Mutating a minibinder against a GerMN domain protein

The target is a GerMN domain-containing protein from Micromonosporaceae.

Target sequence: MPVEDTAREVEQTGNNAPTAAPTPAVAASGPITETLYLLNDGHLVAVERKAPTPPDAQQLLADLLAGPIPAEQEAGLTSALTGTTAINSATDAAGSATVELSTALEGTGRSDDVLAFGQLVCTLSSRPDINQVVFTRQGQRVGVPRGNGALTEDPLTCADYANLVTQ

Starting minibinder, 64 residues: SYPAVIEEIKYYIRIAKKLGNKKLFRQLTKFGKYHSWAMKEGKTAMLDRLTDRFKEVIYDFKNQ

In silico complex, binder last:
């Protein structure tokens, strides 16, 4: 008769009560897809979260500034925007999103970070009713780099960063 | 009319699924959900923008 080896499967190490493994965050729910652009290996990657209602521009900015949730971190996703103070606010009106940059951080290396701008533009324009993103400082239009590094004050879309977006 | 736009979105969702075009399928599914929400909430300006953007997406798809 075959002998079952179940006796050697005694789990002893589980009696140690270290700080519990992080509990997965409760998944957001609802009928709306919120899309954020995060980073993987130097490229923009769209991730989807569920929401009960369409997030406004300020909520999308807040979600980017908070960075990847644990599941996204485990998937290797990062953000150039986590913890930044370079961005004051984001608003949307009439299908355009406006990002107000901080004056306190003017002249840092952040203004040249194409991936950070790509995250902002692609995330804000991921709402299907937002067709452009513009950047201001002290209420005045400012030039920011497109995906090819060329500066523009013109309204931007995610197409301007297509060379950085994973397919 | 807005109900007619929803039916057109659904039609192109089926086309995207048949073609295996996952990017278009996800994009159009999102349009459909935002459009439905905006109709329920009476957001007519948002509906007009959604309609215009949807028509641009379909024009680009049909023309490459």
């Amino acid at each position: 008769m075959p002998v079952e080896d179940t006796a050697r499967e005694v789990e002893q190490t589980g009696n140690n009560a270290p700080t519990a493994a992080p509990t997965p965050a409760v998944a957001a729910s609802g009928p709306i897809t919120e899309t954020l652009y995060l980073l993987n290996d130097g490229h923009l990657v769209a991730v989807e979260r569920k929401a009960p209602t369409p997030p406004d521009a300020q909520q999308l900015l807040a979600d980017l500034l908070a960075g990847p949730i644990p599941a996204e971190q485990e998937a290797g996703l990062t953000s150039a925007l986590t913890g930044t103070t370079a961005i004051n606010s984001a608003t949307d009106a009439a299908g355009s999103a406006t990002v107000e940059l901080s004056t306190a951080l003017e002249g840092t290396g952040r203004s040249d970070d194409v991936l950070a701008f790509g995250q902002l533009v692609c995330t804000l324009s991921s709402r299907p009713d937002i067709n452009q993103v513009v950047f201001t400082r002290q209420g005045q239009r400012v030039g920011v780099p497109r995906g090819n590094g060329a500066l523009t004050e013109d309204p931007l879309t995610c197409a301007d960063y297509a060379n950085l977006v994973t397919q | 009319s807005y109900p007619a736009v929803i039916e057109e979105i659904k039609y192109y969702i089926r086309i995207a699924k048949k073609l295996g075009n996952k990017k278009l399928f996800r994009q159009l599914t999102k349009f459909g959900k935002y459009h439905s929400w905006a109709m329920k909430e009476g957001k007519t300006a948002m509906l007009d923008r959604l309609t215009d953007r949807f028509k641009e997406v379909i024009y680009d798809f049909k023309n490459q």

Every structure and outcome here reflects a computed view of the interface, and none comes from a lab measurement.

Round 1 makes R53A in the starting design, our first reference, and predicted binding deteriorates sharply. R53, on the binder's third helix, hydrogen bonds to the backbone of target P128 and I130 and rests against N131. Arginine's long side chain suits the exposed backbone of a loop, whereas alanine has neither the reach nor the donor groups. The variant cannot be placed reliably on the target.

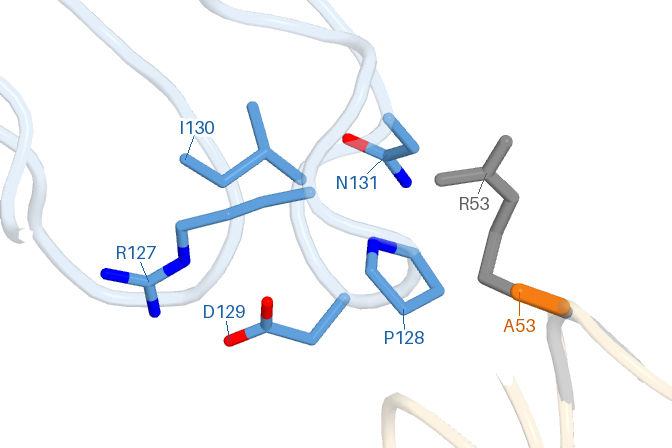
R53A laid onto the reference pose near target P128, I130 and N131, with the old side chain gray, the new one orange and target residues blue. Throughout, dashed lines are the polar contacts of just the one model drawn; only those that persist from model to model count as bonds in the text.

In round 2 the binder is given K33Y, and it is expected to bind worse. K33, on the second helix, only grazes target P31 and I32. Tyrosine settles against P31, but the binder shifts: its K30 and Y34 lose contacts with target T33, and its W37 leaves target I32. The new ring seems to cost its neighbors more than it adds.

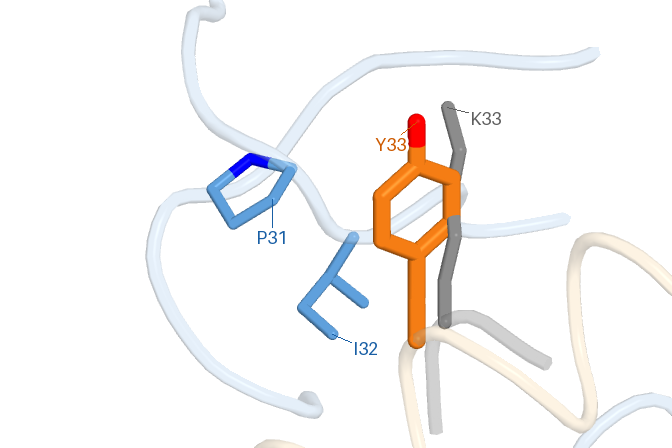
K33Y beside target P31 and I32.

Round 3 pairs K23R with L50H, and the modelled complex weakens greatly, with no convincing binding position. Binder K23, on the second helix, has no lasting target contact, while L50, on the third, lies against target P128 and D129. A polar histidine may be a poor substitute for leucine beside the proline ring, though the mutations are not tested separately.

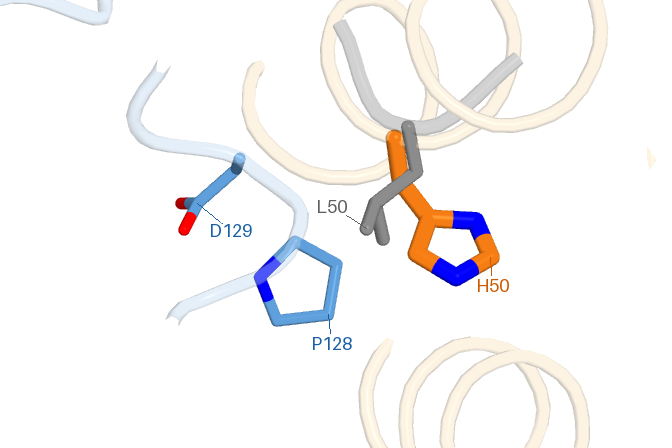
L50H with target P128 and D129.

For the W37V variant in round 4, predicted binding falls steeply. The binder's W37 spreads its broad ring from the second helix across target I32, T53 and P54. Valine is also hydrophobic but is probably too small to cover that patch, and no dependable pose emerges.

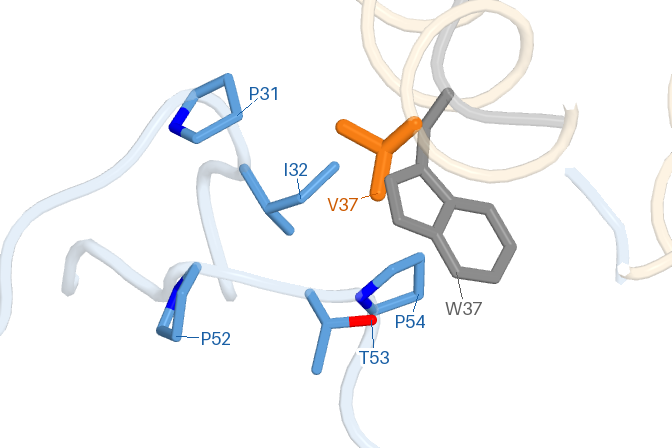
W37V near target I32, T53 and P54.

Given R26N and L50H in round 5, the binder is expected to bind far worse, and its placement is again uncertain. Its R26, on the second helix, only brushes target E48 in the reference. Both pairs containing L50H fare alike, which casts suspicion on losing the leucine against target P128 and D129 without proving it.

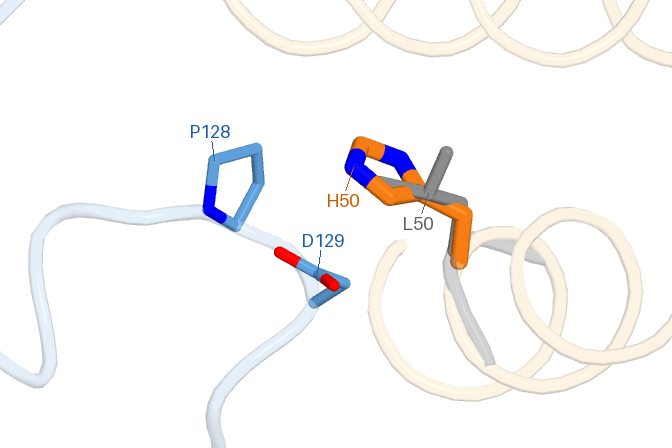
L50H laid onto the reference pose by target P128 and D129.

Owing to W37L in round 6, the complex is predicted to weaken greatly. Leucine is longer than valine, yet this binder also finds no clear position. Hydrophobicity alone appears insufficient at target I32, T53 and P54, where a flat ring may matter.

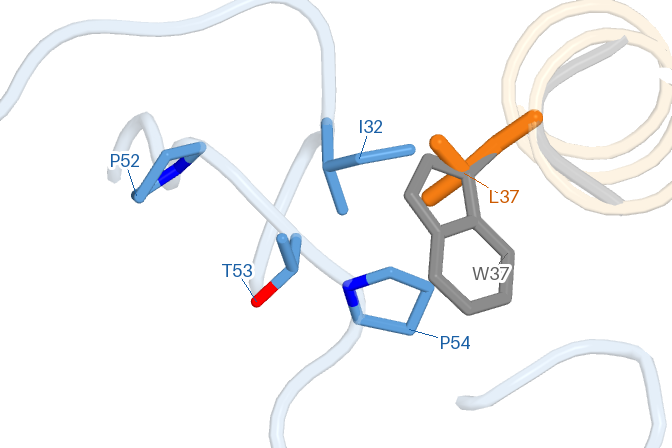
W37L overlaid on the reference pose near target I32, T53 and P54.

For R26L in round 7, computed binding stays about the same. Leucine gives up the binder's faint touch on target E48 and makes no stable contact of its own. The arginine seems to contribute little in this pose, but replacing it brings no gain, so it stays.

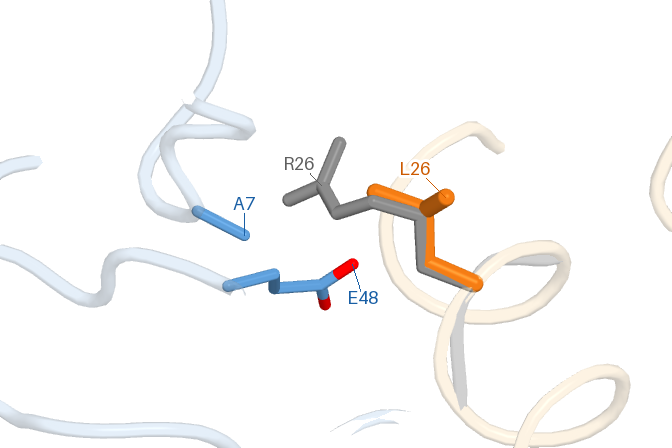
R26L with target A7 and E48.

If the binder takes N21D and W37Y, as in round 8, it is expected to bind much as before. Its loop residue 21 stays off the target either way. Tyrosine at 37 keeps the contacts with target T53 and P54, though not I32. Set beside valine and leucine, this suggests that an aromatic ring supplies most of what the patch needs. The starting design remains the reference.

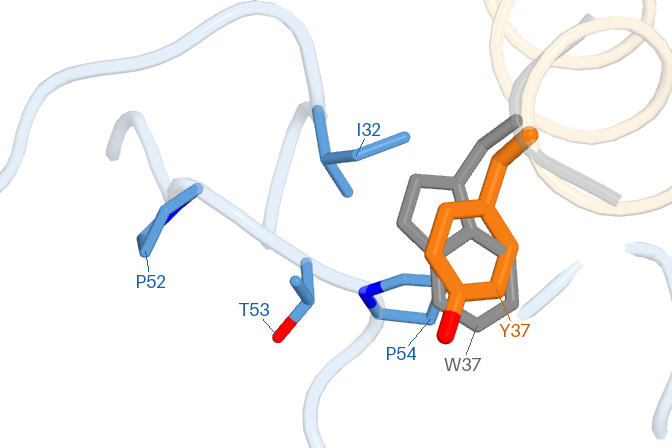
W37Y near target I32, T53 and P54.

With F31E and R53P in round 9, the modelled complex becomes much weaker and has no trustworthy pose. F31E puts a charge on the second helix where phenylalanine leaned on target P128. R53P removes the hydrogen bonds to target P128 and I130 and puts proline in the third helix. Either could be enough.

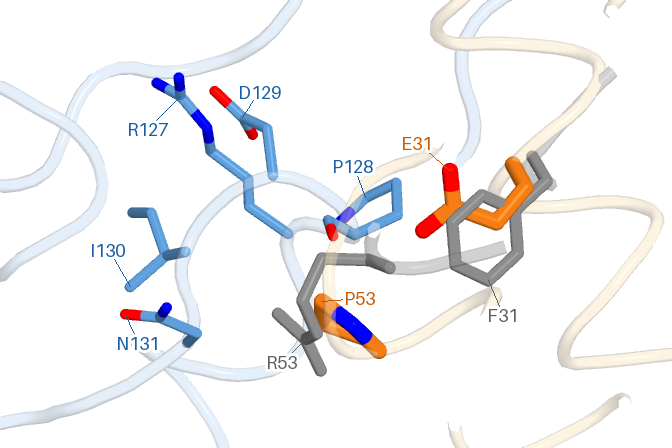
F31E and R53P laid onto the reference pose along the target loop from R127 to N131.

For the K30I variant in round 10, predicted binding improves. On the second helix, K30 rests against target T33 and P128 and hydrogen bonds to T35 and the S126 backbone. Isoleucine gives up those bonds but keeps the packing, and the pose shifts, with binder R26 now forming a salt bridge to target E48. The site may favor a nonpolar side chain that has no charge to pull out of water. This variant becomes the reference.

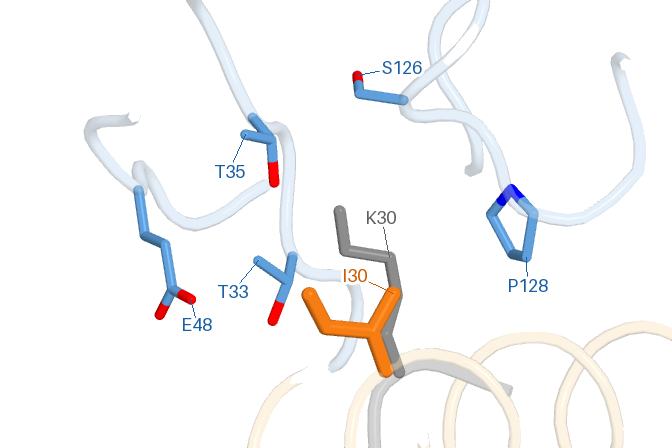
K30I among target T33, T35, E48, S126 and P128.

Given K33R in round 11, the binder is expected to bind no differently. In the new reference its K33 hydrogen bonds to target T33, and arginine does the same. The arginine also sits near the positive charge of target K50, and binder M46 loses touch with target P54, with little net effect. The mutation is not kept.

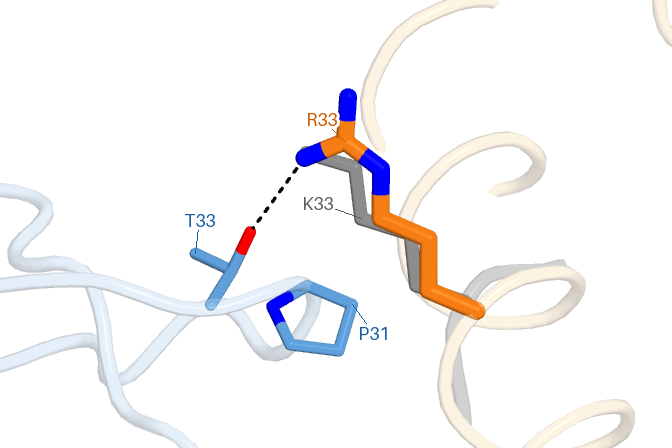
K33R next to target P31 and T33.

Owing to F31P in round 12, the computed complex weakens severely. Proline still touches target P128, as phenylalanine did, but the binder sits in a different pose. Proline lacks the backbone NH that a helix uses for hydrogen bonding, so it may distort the second helix, which carries much of the interface.

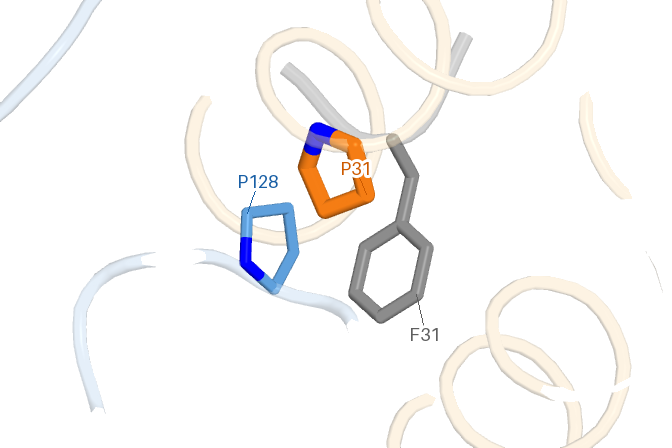
F31P by target P128, with the old binder laid onto the new pose.

For L50F with R53K in round 13, predicted binding drops sharply. Phenylalanine meets target P128 and D129 as leucine did, and lysine skims P128, where R53 in this reference only skims P128 and N131. Elsewhere, binder I30 comes off target P128 and binder M46 off target P54. The bulkier ring could be disturbing the fit, or lysine could be a poor stand-in for arginine; the pair cannot tell us which.

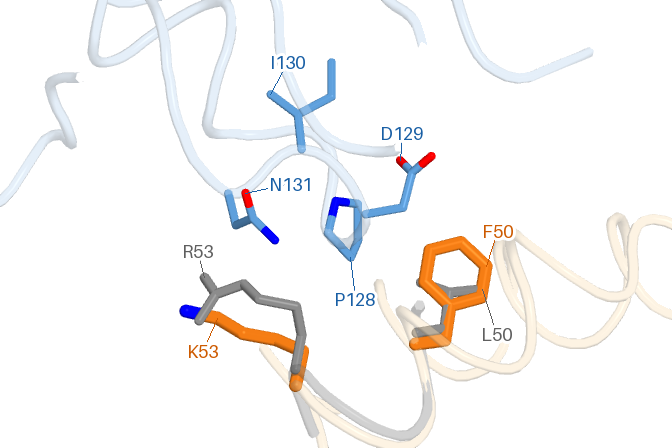
L50F and R53K beside target P128, D129, I130 and N131.

If the binder receives T29K and K43D in round 14, it is expected to bind about as well as the reference. Position 29 is on its second helix and 43 is in a loop, and neither engages the target before or after. Binder R53 picks up a contact with target N131, to no clear benefit, and neither mutation is carried forward.

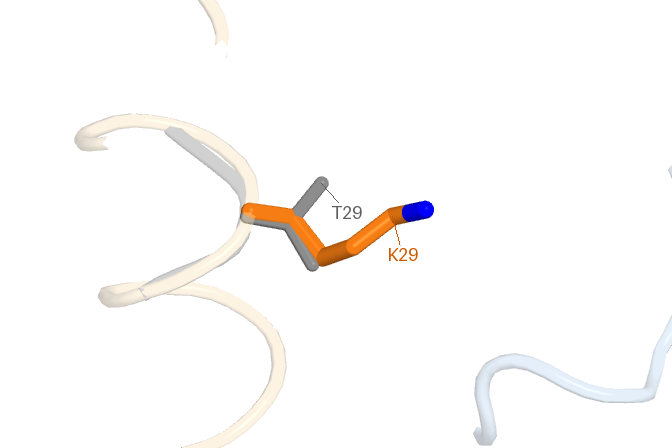
T29K with the old binder laid onto the new pose and no target residue close enough to draw.

With W37Q in round 15, the modelled complex weakens greatly. Glutamine reaches target I32 but loses tryptophan's hold on T53 and P54, and a new hydrogen bond from binder E41 to target T53 does not make up the difference. Tyrosine kept exactly the contacts that glutamine drops, so covering target T53 and P54 looks like this position's main job.

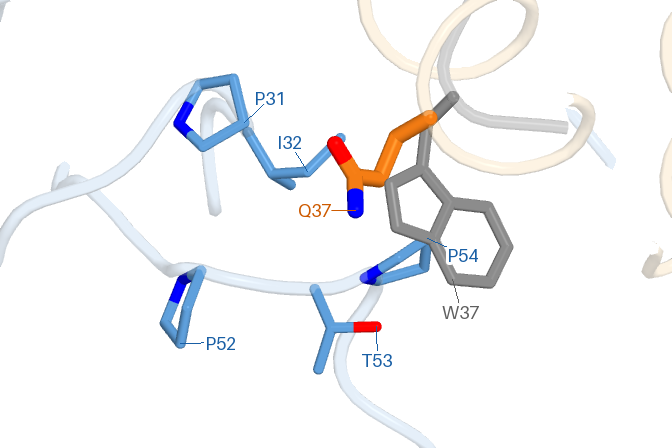
W37Q near target I32, T53 and P54.

For the K33E variant in round 16, computed binding improves. Where lysine only hydrogen bonded to target T33, glutamate bonds to both its side chain and its backbone and also lies against target I32. A carboxylate can accept a hydrogen bond from a strand's backbone NH, which lysine and arginine cannot, and it may sit more comfortably near target K50. K33E joins K30I in the reference.

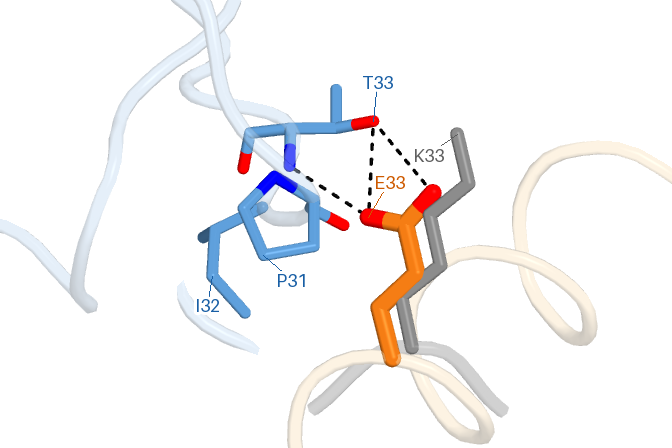
K33E with target P31, I32 and T33.

Given I6A and F31I in round 17, the binder is expected to bind better. Position 6, on its first helix, makes no regular target contact in either form. Isoleucine at 31 keeps phenylalanine's contact with target P128, while binder R49 and R53 gain packing against target D129 and P128, respectively. Smaller side chains may let the third helix settle closer to that loop, but neither mutation can take the credit alone. Both enter the reference.

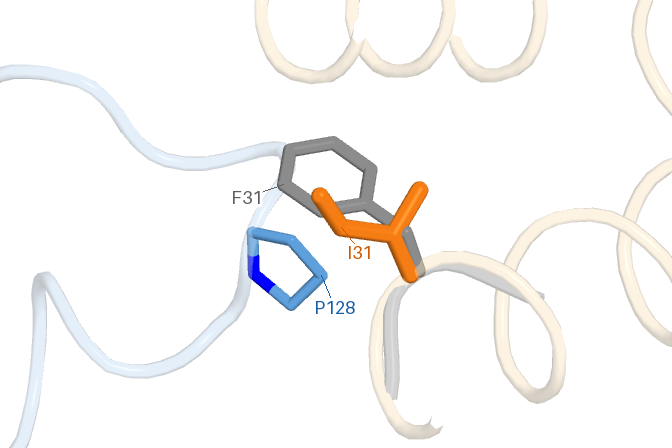
F31I beside target P128.

Owing to Y34D in round 18, the complex is predicted to weaken drastically. Y34, on the binder's second helix, nestles among target I32, P54, R127 and P128 and hydrogen bonds to the T33 backbone. Short, charged aspartate holds none of these contacts. The pose moves, binder W37 leaves target I32, and binder R53 loses its bond to target I130, suggesting that the tyrosine anchors the wider interface.

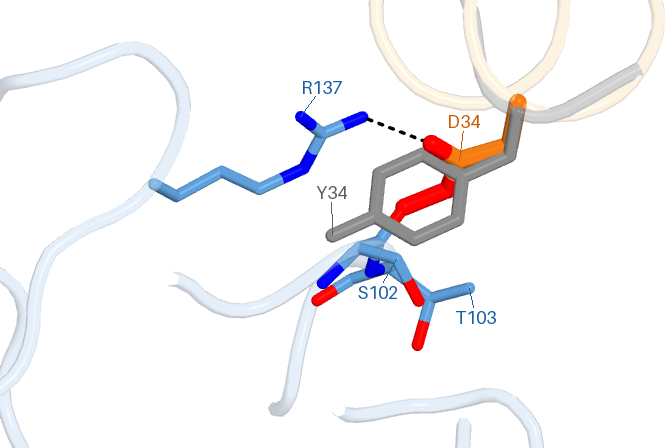
Y34D with the old binder laid onto the new pose, showing target S102, T103 and R137.

For Y34W in round 19, predicted binding deteriorates, though less severely. Tryptophan keeps tyrosine's contacts and adds target P55 and D129, and binder E33 now touches target P31. However, binder I31 loses target P128 and binder W37 loses target I32. The larger ring may crowd its neighbors out of place, so Y34 stays.

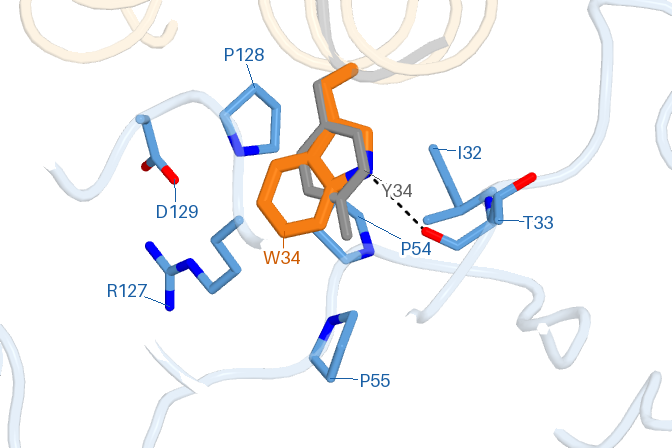
Y34W with the old binder laid onto the new pose, among target I32, T33, P54, P55, P128 and D129.

The best design overall is the reference from round 17, carrying I6A, K30I, F31I and K33E. Its predicted binding is far better than that of the start, and its interface is modelled with confidence.

Its sequence: SYPAVAEEIKYYIRIAKKLGNKKLFRQLTIIGEYHSWAMKEGKTAMLDRLTDRFKEVIYDFKNQ

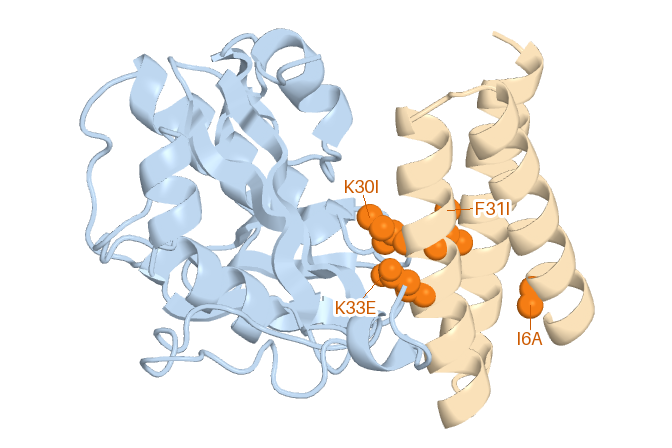
The whole final complex, with the target pale blue, the binder pale orange and the side chains that differ from the start as orange spheres.

The predictions favor a binder that surrounds target P128 with nonpolar side chains and covers target I32 and P54 with aromatic rings. Binder I30, I31 and L50 supply medium-sized hydrophobic groups around P128. Position 34 bridges the two patches and does best as tyrosine among the residues tried. Position 37 favors tryptophan, with tyrosine apparently tolerated.

Around that core, the favored polar groups have specific partners. Binder E33 bonds to the target strand at T33, binder R53 bonds to the backbone of target P128 and I130, and binder R49 forms a salt bridge with target D129. Binder R26 pairs with target E48, although neither salt bridge is tested in the final pose.

The predictions argue against nonaromatic residues at binder position 37, aspartate or tryptophan at 34, tyrosine at 33, proline at 31 and alanine at 53. Every replacement of L50 also fares badly, though always alongside another mutation. Above all, they favor side chains that fit with their neighbors: a larger residue can touch more of the target and still leave the modelled interface worse off.